# Reading a nanobody interface, one substitution at a time

The target is a Candidatus Brocadiales response regulator with a CheY-like receiver domain and a winged-helix DNA-binding domain, though the sequence shown may cover only one domain.

Target: MNTILVVDDNTNICYMMKHYLEEMKYDVITSHSGMDALEKVKNLKPDVMLLDIVMTGMGGLEVLRRVRLFDKDIGIIMISGLLDNTFSKTAFENGADEYITKPFDLDHLHECILVDLIMRSKQ

Starting nanobody: QLQLVESGGGLVQAGGSLRLSCTASGSELTMGWFRQGPGKEREFVAVILKNESRQYYVDSVKGRFTISRDNAKNTLYLQMNSLKSEDTAVYYCAALRYKNGEVQLYWGKGTRVTVSS

Structure prediction before any mutation:
């Protein structure tokens, strides 16, 4: 069973995404802050992280940068409100696998998760 | 069930090009290419989303290989340029299927690519 970490300081979004992904039979962990997300990546080693960019305190782009210093295997999908191309370019340059704008198609999100799982499989 | 048929492999000199094709018996599939070189484990090469909006590549082929698809024909392509001897491998078409919380890969029989110096 694959483990997904959902990171968003909006708890309603986390629980909505958790419910959706659990219906799809994933094991789901939630985090509501950047520092907690870093701890959970280190300790729980999730397979994919869904990471909101705009959060109070440590933002998602900084979480991305810090995770990639110690974990190159985790798949990372950035999630953002309607923003210009600057954020997506920065996300990809820092090692994100995908950048998805809100509102998003749940089937598209799931396809991105599947691709991350395959790309990061050690065979 | 789901059938994947590859073609386009062959012998080519270093620096040359080949185009691989894979026809699927199903539609609306996330599809990709893997390869297995002599004495090596099968490795990811490239994948393309169903709507063609994103393509992903292993670092060693970025800028040289291009994945594409024709959804009307259920056909996946891999354009391989600037081929190197380390690209020698059997290339496998793969399709992703999600079932019961598990990602499943369906494989073609493979098509051999040999790059000579």
């Amino acid at each position: 069973m694959n483990t997904i970490l959902v990171v968003d300081d909006n708890t309603n979004i986390c629980y909505m995404m958790k419910h959706y992904l659990e219906e799809m039979k994933y094991d789901v962990i939630t985090s509501h802050s950047g520092m907690d997300a870093l701890e959970k990546v280190k300790n729980l080693k999730p397979d994919v992280m869904l990471l909101d960019i705009v959060m109070t305190g440590m933002g998602g782009l900084e979480v991305l940068r810090r995770v990639r210093l110690f974990d190159k295997d985790i798949g990372i999908i950035m999630i953002s409100g309607l923003l210009d191309n600057t954020f997506s370019k920065t996300a990809f340059e820092n090692g994100a696998d995908e950048y998805i704008t809100k509102p998003f198609d749940l089937d598209h999100l799931h396809e991105c998760i599947l691709v991350d799982l395959i790309m990061r499989s050690k065979q | 069930q789901l059938q994947l048929v590859e073609s386009g492999g062959g012998l080519v000199q270093a620096g040359g090009s080949l185009r691989l094709s894979c026809t699927a018996s199903g539609s609306e599939l996330t599809m990709g290419w893997f390869r297995q070189g002599p004495g090596k484990e099968r490795e990811f090469v490239a994948v393309i989303l169903k709507n063609e909006s994103r393509q992903y590549y292993v670092d060693s082929v970025k800028g040289r290989f291009t994945i594409s698809r024709d959804n009307a024909k259920n056909t996946l392509y891999l354009q391989m340029n600037s081929l190197k001897s380390e690209d020698t491998a059997v290339y496998y078409c793969a399709a992703l299927r999600y079932k019961n919380g598990e990602v499943q890969l369906y494989w073609g029989k493979g098509t051999r690519v040999t790059v000579s110096s």

All structures and effects here are computed rather than measured, with each outcome drawn from a comparison of predicted interfaces.

## 1. S53N

S53, in the binder's CDR2 loop, only grazes target H108. With asparagine there, predicted binding is weaker than for the starting design, our first incumbent. The variant cannot be placed reliably on the target, and so marginal a contact does not explain why.

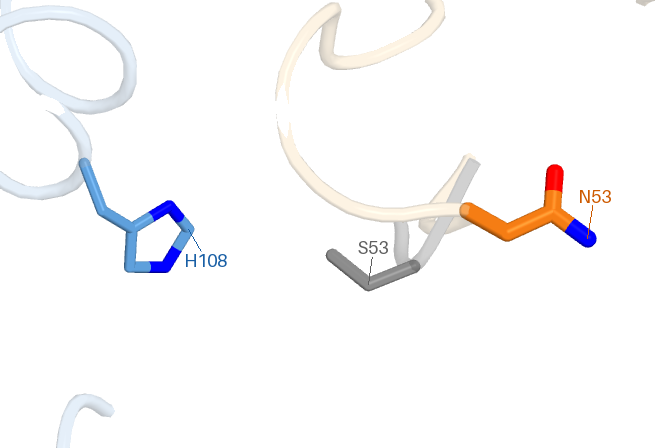
S53N near target H108, with the old side chain in gray, the new one in orange and target residues in blue. These views use one predicted model apiece and draw its polar contacts as dashes; the discussion ignores those that don't recur across predictions.

## 2. T30Y

Binder T30, in CDR1, hydrogen-bonds to and rests against E111 on a target helix. Tyrosine weakens predicted binding. No dependable pose emerges, perhaps because the ring is too large to put its hydroxyl where threonine's sits.

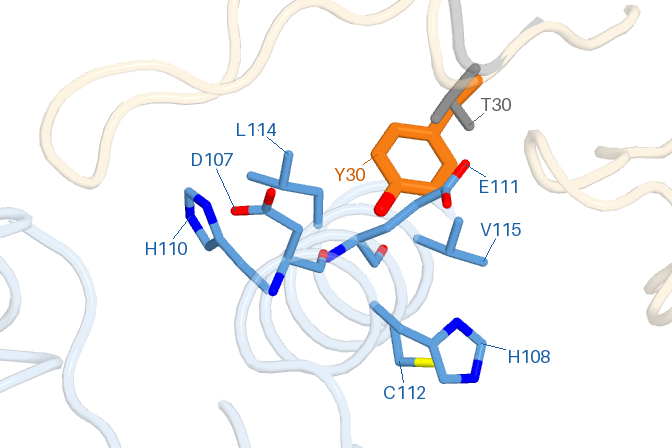
T30Y laid onto the incumbent's pose, with target residues including H110, E111 and L114.

## 3. T30S

Serine keeps the hydroxyl that binder T30 offers target E111 but drops the methyl group. Predicted binding is weaker. The pose is uncertain, so this is only a tentative sign that a hydroxyl alone is insufficient.

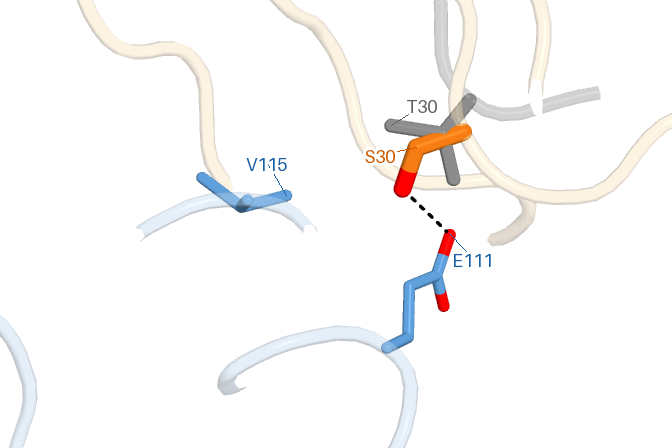
T30S beside target E111 and V115.

## 4. Y98F

In CDR3, binder Y98 hydrogen-bonds to the backbone of target M24 and lies against M24, Y26, H110 and L114. Removing its hydroxyl leaves predicted binding about the same, and the incumbent stays. The pose shifts, with phenylalanine meeting target D107, H110, E111 and L114, which may offset the lost bond.

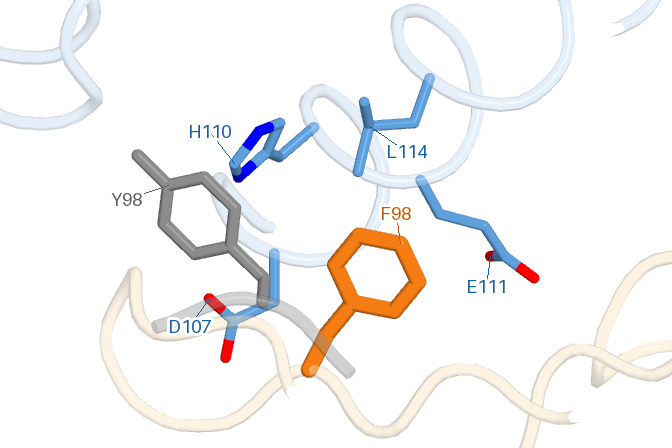
Y98F with target D107, H110, E111 and L114, the old binder laid onto the new pose.

## 5. L96I

Binder L96, early in CDR3, touches the hydrophobic target residues L114 and I118. Its isomer isoleucine gives stronger predicted binding, and this variant becomes the incumbent.

I96 itself keeps only I118. Elsewhere, binder L29 reaches target E111, binder T30 adds a backbone hydrogen bond to it, and binder T30 and K50 stop packing against it. Binder Y98 switches its hydrogen bond from target M24 to N2. Branching closer to the backbone may therefore help by repositioning the neighbours.

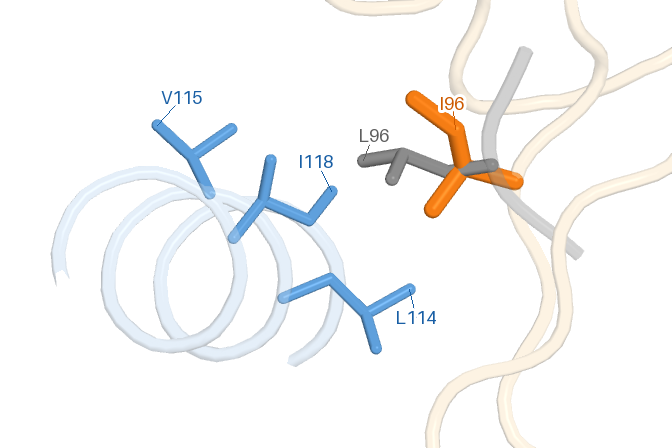
L96I alongside target L114, V115 and I118.

## 6. R54L

Binder R54, in CDR2, leans on E98 in a target strand and forms a salt bridge with it. Predicted binding is far weaker with leucine. No reliable pose is found, and the likely cause is that a short, neutral side chain cannot pair with the glutamate.

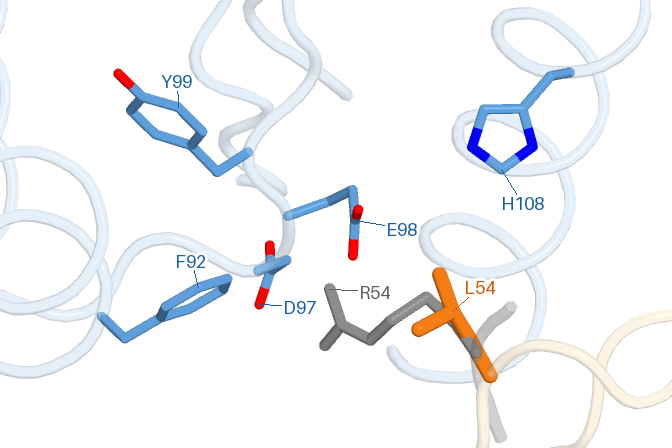
R54L with target residues including F92, D97 and E98.

## 7. T30V

Binder T30 now hydrogen-bonds to target E111 through both side chain and backbone. Valine, similar in shape but lacking the hydroxyl, makes predicted binding weaker. It contacts target V115 and I118 instead, while hydrogen bonds from binder K50 to target E111 and binder Y98 to target N2 disappear. Hydrophobic contact seems a poor exchange for this polar network.

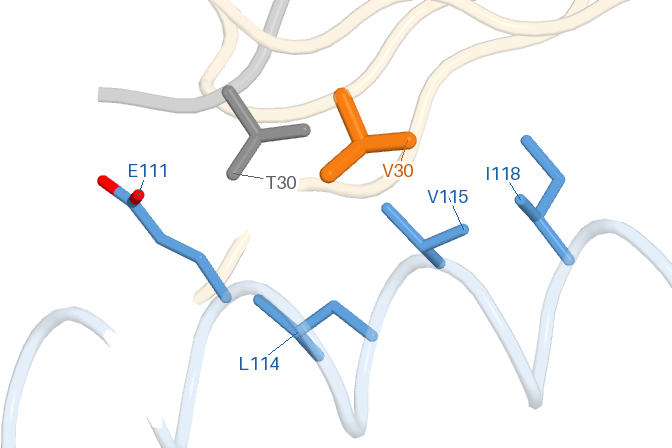
T30V among target E111, L114, V115 and I118.

## 8. E102D

Binder E102, in CDR3, just brushes target N2. Shortening it to aspartate makes little difference to predicted binding, so the incumbent stands. D102 keeps the charge and the glancing contact, as might be expected of a conservative change at the interface's edge.

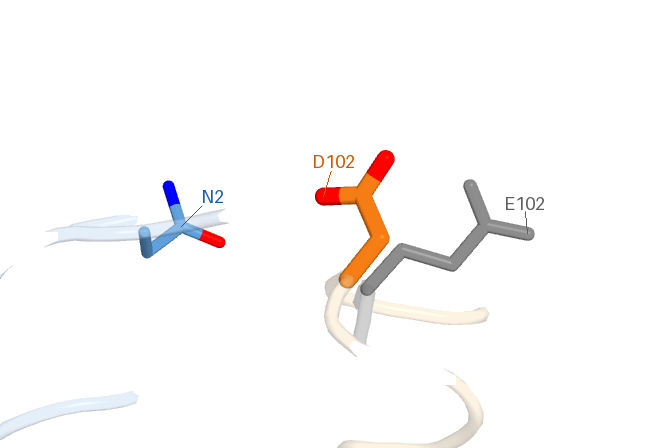
E102D near target N2.

## 9. L49R

Binder L49, at the start of CDR2, sits against target E111. Substituting arginine leads to weaker predicted binding. R49 retains that contact and forms a salt bridge with target E98, but binder V47 leaves target V115, and E111 loses its contact with binder L29 and its bond to the T30 backbone. The new charge pair may not repay the disturbance around it.

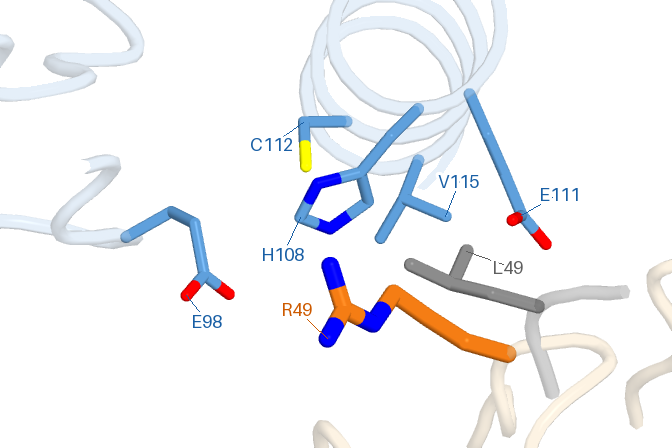
L49R with target residues including E98, E111 and V115.

## 10. T30S

Serine now replaces binder T30 in the L96I background, where both side chain and backbone bond to target E111. The result is weaker predicted binding. S30 preserves those bonds, though binder Y98 loses its bond to target N2. Threonine's methyl group may steady the local conformation, a role that direct contacts would not reveal.

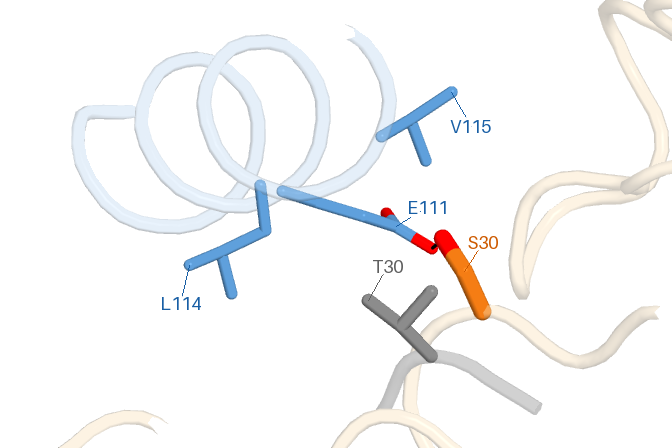
T30S beside target E111, L114 and V115.

## 11. L29M

Binder L29, in CDR1, rests on target E111. Predicted binding is essentially unchanged with methionine, which is not carried forward. M29 has no lasting target contact, and binder T30 loses its backbone bond to E111. Binder T30 and K50 both pack against that glutamate again, possibly compensating.

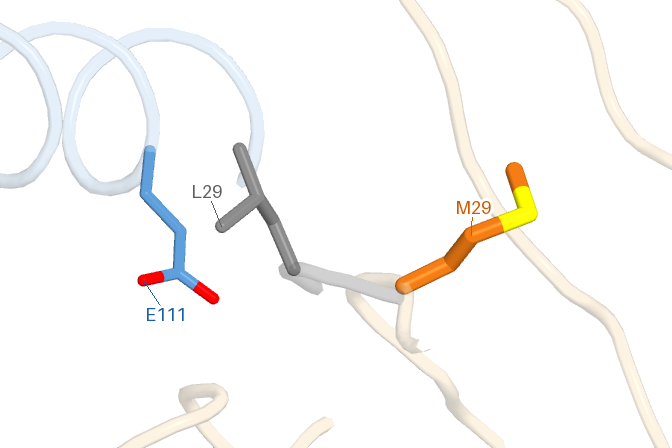
L29M near target E111.

## 12. T30F

Phenylalanine puts a nonpolar ring where binder T30 hydrogen-bonds to target E111. Relative to the incumbent, predicted binding is weaker. The ring settles on target L114, V115 and I118, while E111 loses its bonds to binder positions 30 and 50. As with valine, extra hydrophobic packing apparently cannot replace the glutamate's polar partners.

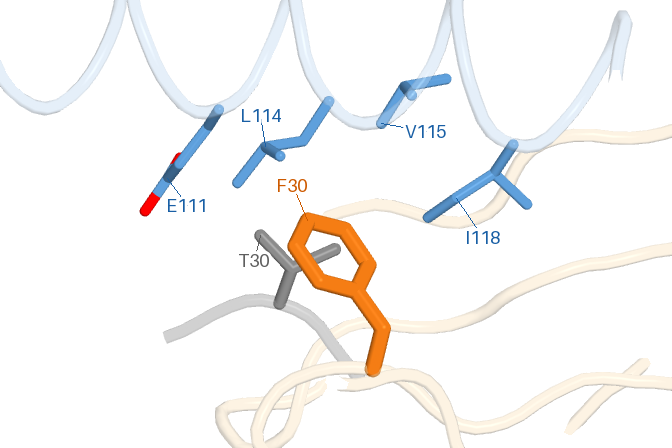
T30F among target E111, L114, V115 and I118.

## 13. L105F

Binder L105, late in CDR3, makes no consistent contact with the target in the incumbent. Phenylalanine strengthens predicted binding, making L96I+L105F the incumbent.

F105 has no regular partner in this model either. Binder V103 gains packing with target L114, and binder K50 with target E111, while E111 loses binder L29 and the T30 backbone bond. The ring may act indirectly by shaping CDR3, but the contacts do not settle the matter.

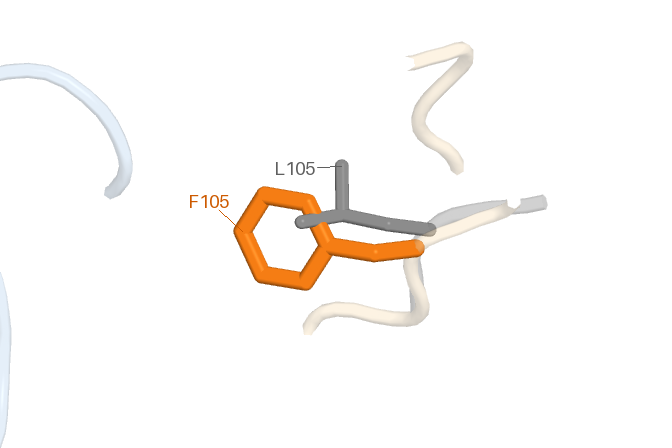
L105F, with no target residue close enough to be drawn.

## 14. T30K

Binder T30 still hydrogen-bonds to target E111, and lysine brings a positive charge to this position. Predicted binding comes out weaker. K30 forms no salt bridge and merely skims target L114, while binder R54 pairs with E111. Binder F34 and V47 lose their hold on target I118 and V115, respectively. Lysine is probably too long to meet the glutamate from here.

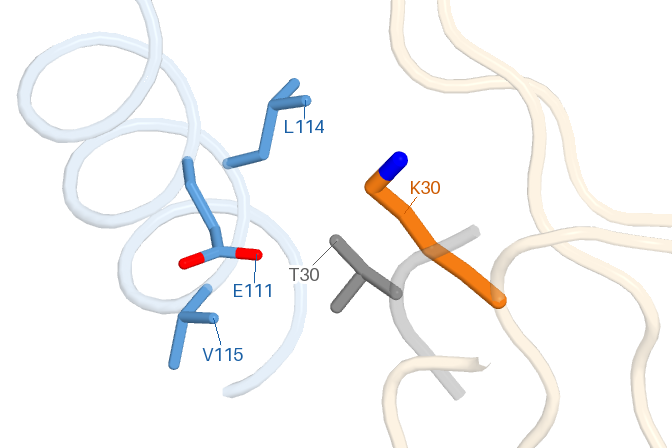
T30K with target E111, L114 and V115.

## 15. Y98F

Binder Y98 now hydrogen-bonds to target N2 and nestles against Y26, H110, L114 and L117. Changing it to phenylalanine yields weaker predicted binding. The pose shifts, the ring contacts target H110, E111 and L114, and target E98 loses its packing with binder R54 and its hydrogen bond with binder Y56.

The same substitution is neutral in variant 4, where the tyrosine bonds to target M24. The hydroxyl's value thus seems to depend on the surrounding interface.

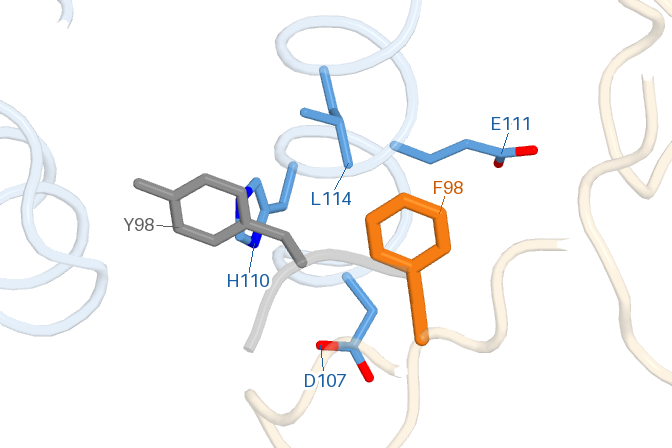
Y98F near target D107, H110, E111 and L114, with the old binder overlaid on the new pose.

## 16. R54W

Binder R54 lies against target F92 and E98, forming a salt bridge with the latter. With tryptophan, predicted binding is much weaker. The indole contacts target H108 instead, and binder T30 and K50 lose their bonds to target E111. Taken with R54L, this suggests that hydrophobic bulk cannot stand in for arginine's charge and reach.

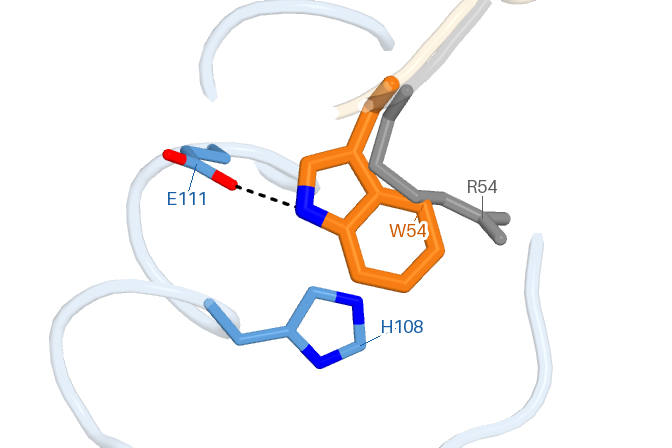
R54W with target H108 and E111, the old binder laid onto the new pose.

## 17. R97E

Binder R97, in CDR3, makes only faint contact with target L114. Reversing its charge with glutamate produces stronger predicted binding, and L96I+L105F+R97E becomes the incumbent. E97 is just as peripheral, but neighbouring Y98 gains a hydrogen bond to the backbone of target N2. A change in loop conformation or longer-range electrostatics could be responsible.

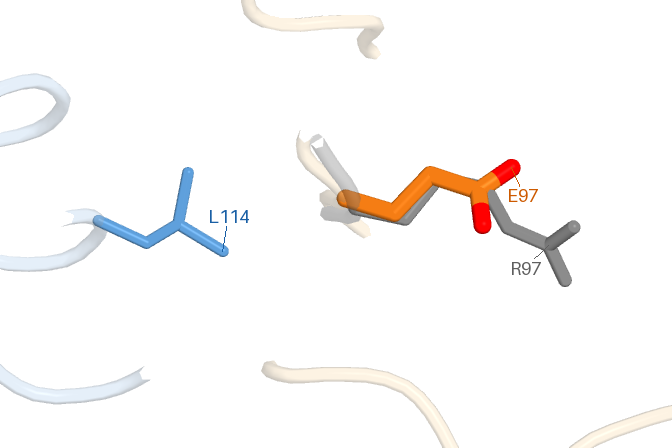
R97E near target L114.

## 18. Y56R

Binder Y56, just past CDR2, hydrogen-bonds to target E98 and covers V115 and M119. Arginine here makes predicted binding weaker. R56 still touches V115 and M119, forms salt bridges with target D97 and D116, and bonds to the D97 backbone. These gains may not cover the loss of a rigid ring and its bond to E98, especially since charged groups must shed water to pair.

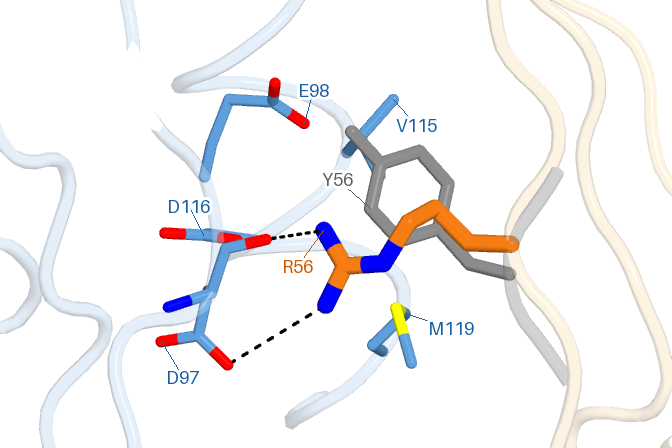
Y56R among target D97, E98, V115, D116 and M119.

## The resulting design and the target's preferences

The best design overall is L96I+R97E+L105F, with far stronger predicted binding than the start and a confidently modelled interface.

Final nanobody: QLQLVESGGGLVQAGGSLRLSCTASGSELTMGWFRQGPGKEREFVAVILKNESRQYYVDSVKGRFTISRDNAKNTLYLQMNSLKSEDTAVYYCAAIEYKNGEVQFYWGKGTRVTVSS

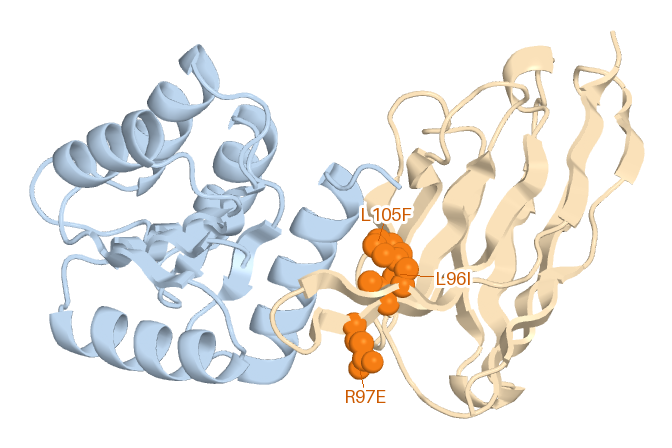
The whole final complex, with the target pale blue, the binder pale orange and side chains that differ from the start as orange spheres.

The predictions favor a binder that covers the target's hydrophobic helical surface at L114, V115, L117, I118 and M119. Binder F34, F44, V47, Y56, I96 and V103 supply that cover with aromatic and aliphatic side chains.

They also favor well-placed polar partners around this patch. Target E111 is best served by threonine at binder position 30, supported by the K50 backbone. Target E98 takes a salt bridge from arginine at binder position 54 and a hydrogen bond from tyrosine at 56. In CDR3, the preference is for isoleucine at 96, glutamate at 97, tyrosine at 98 to bond with target N2 and K25, and phenylalanine at 105, which reaches target S121 and Q123 in the final model.

The predictions argue most strongly against hydrophobic replacements for binder R54. They also disfavor asparagine at 53, any of the tested replacements for T30, and arginine at 49 or 56, even though it adds salt bridges.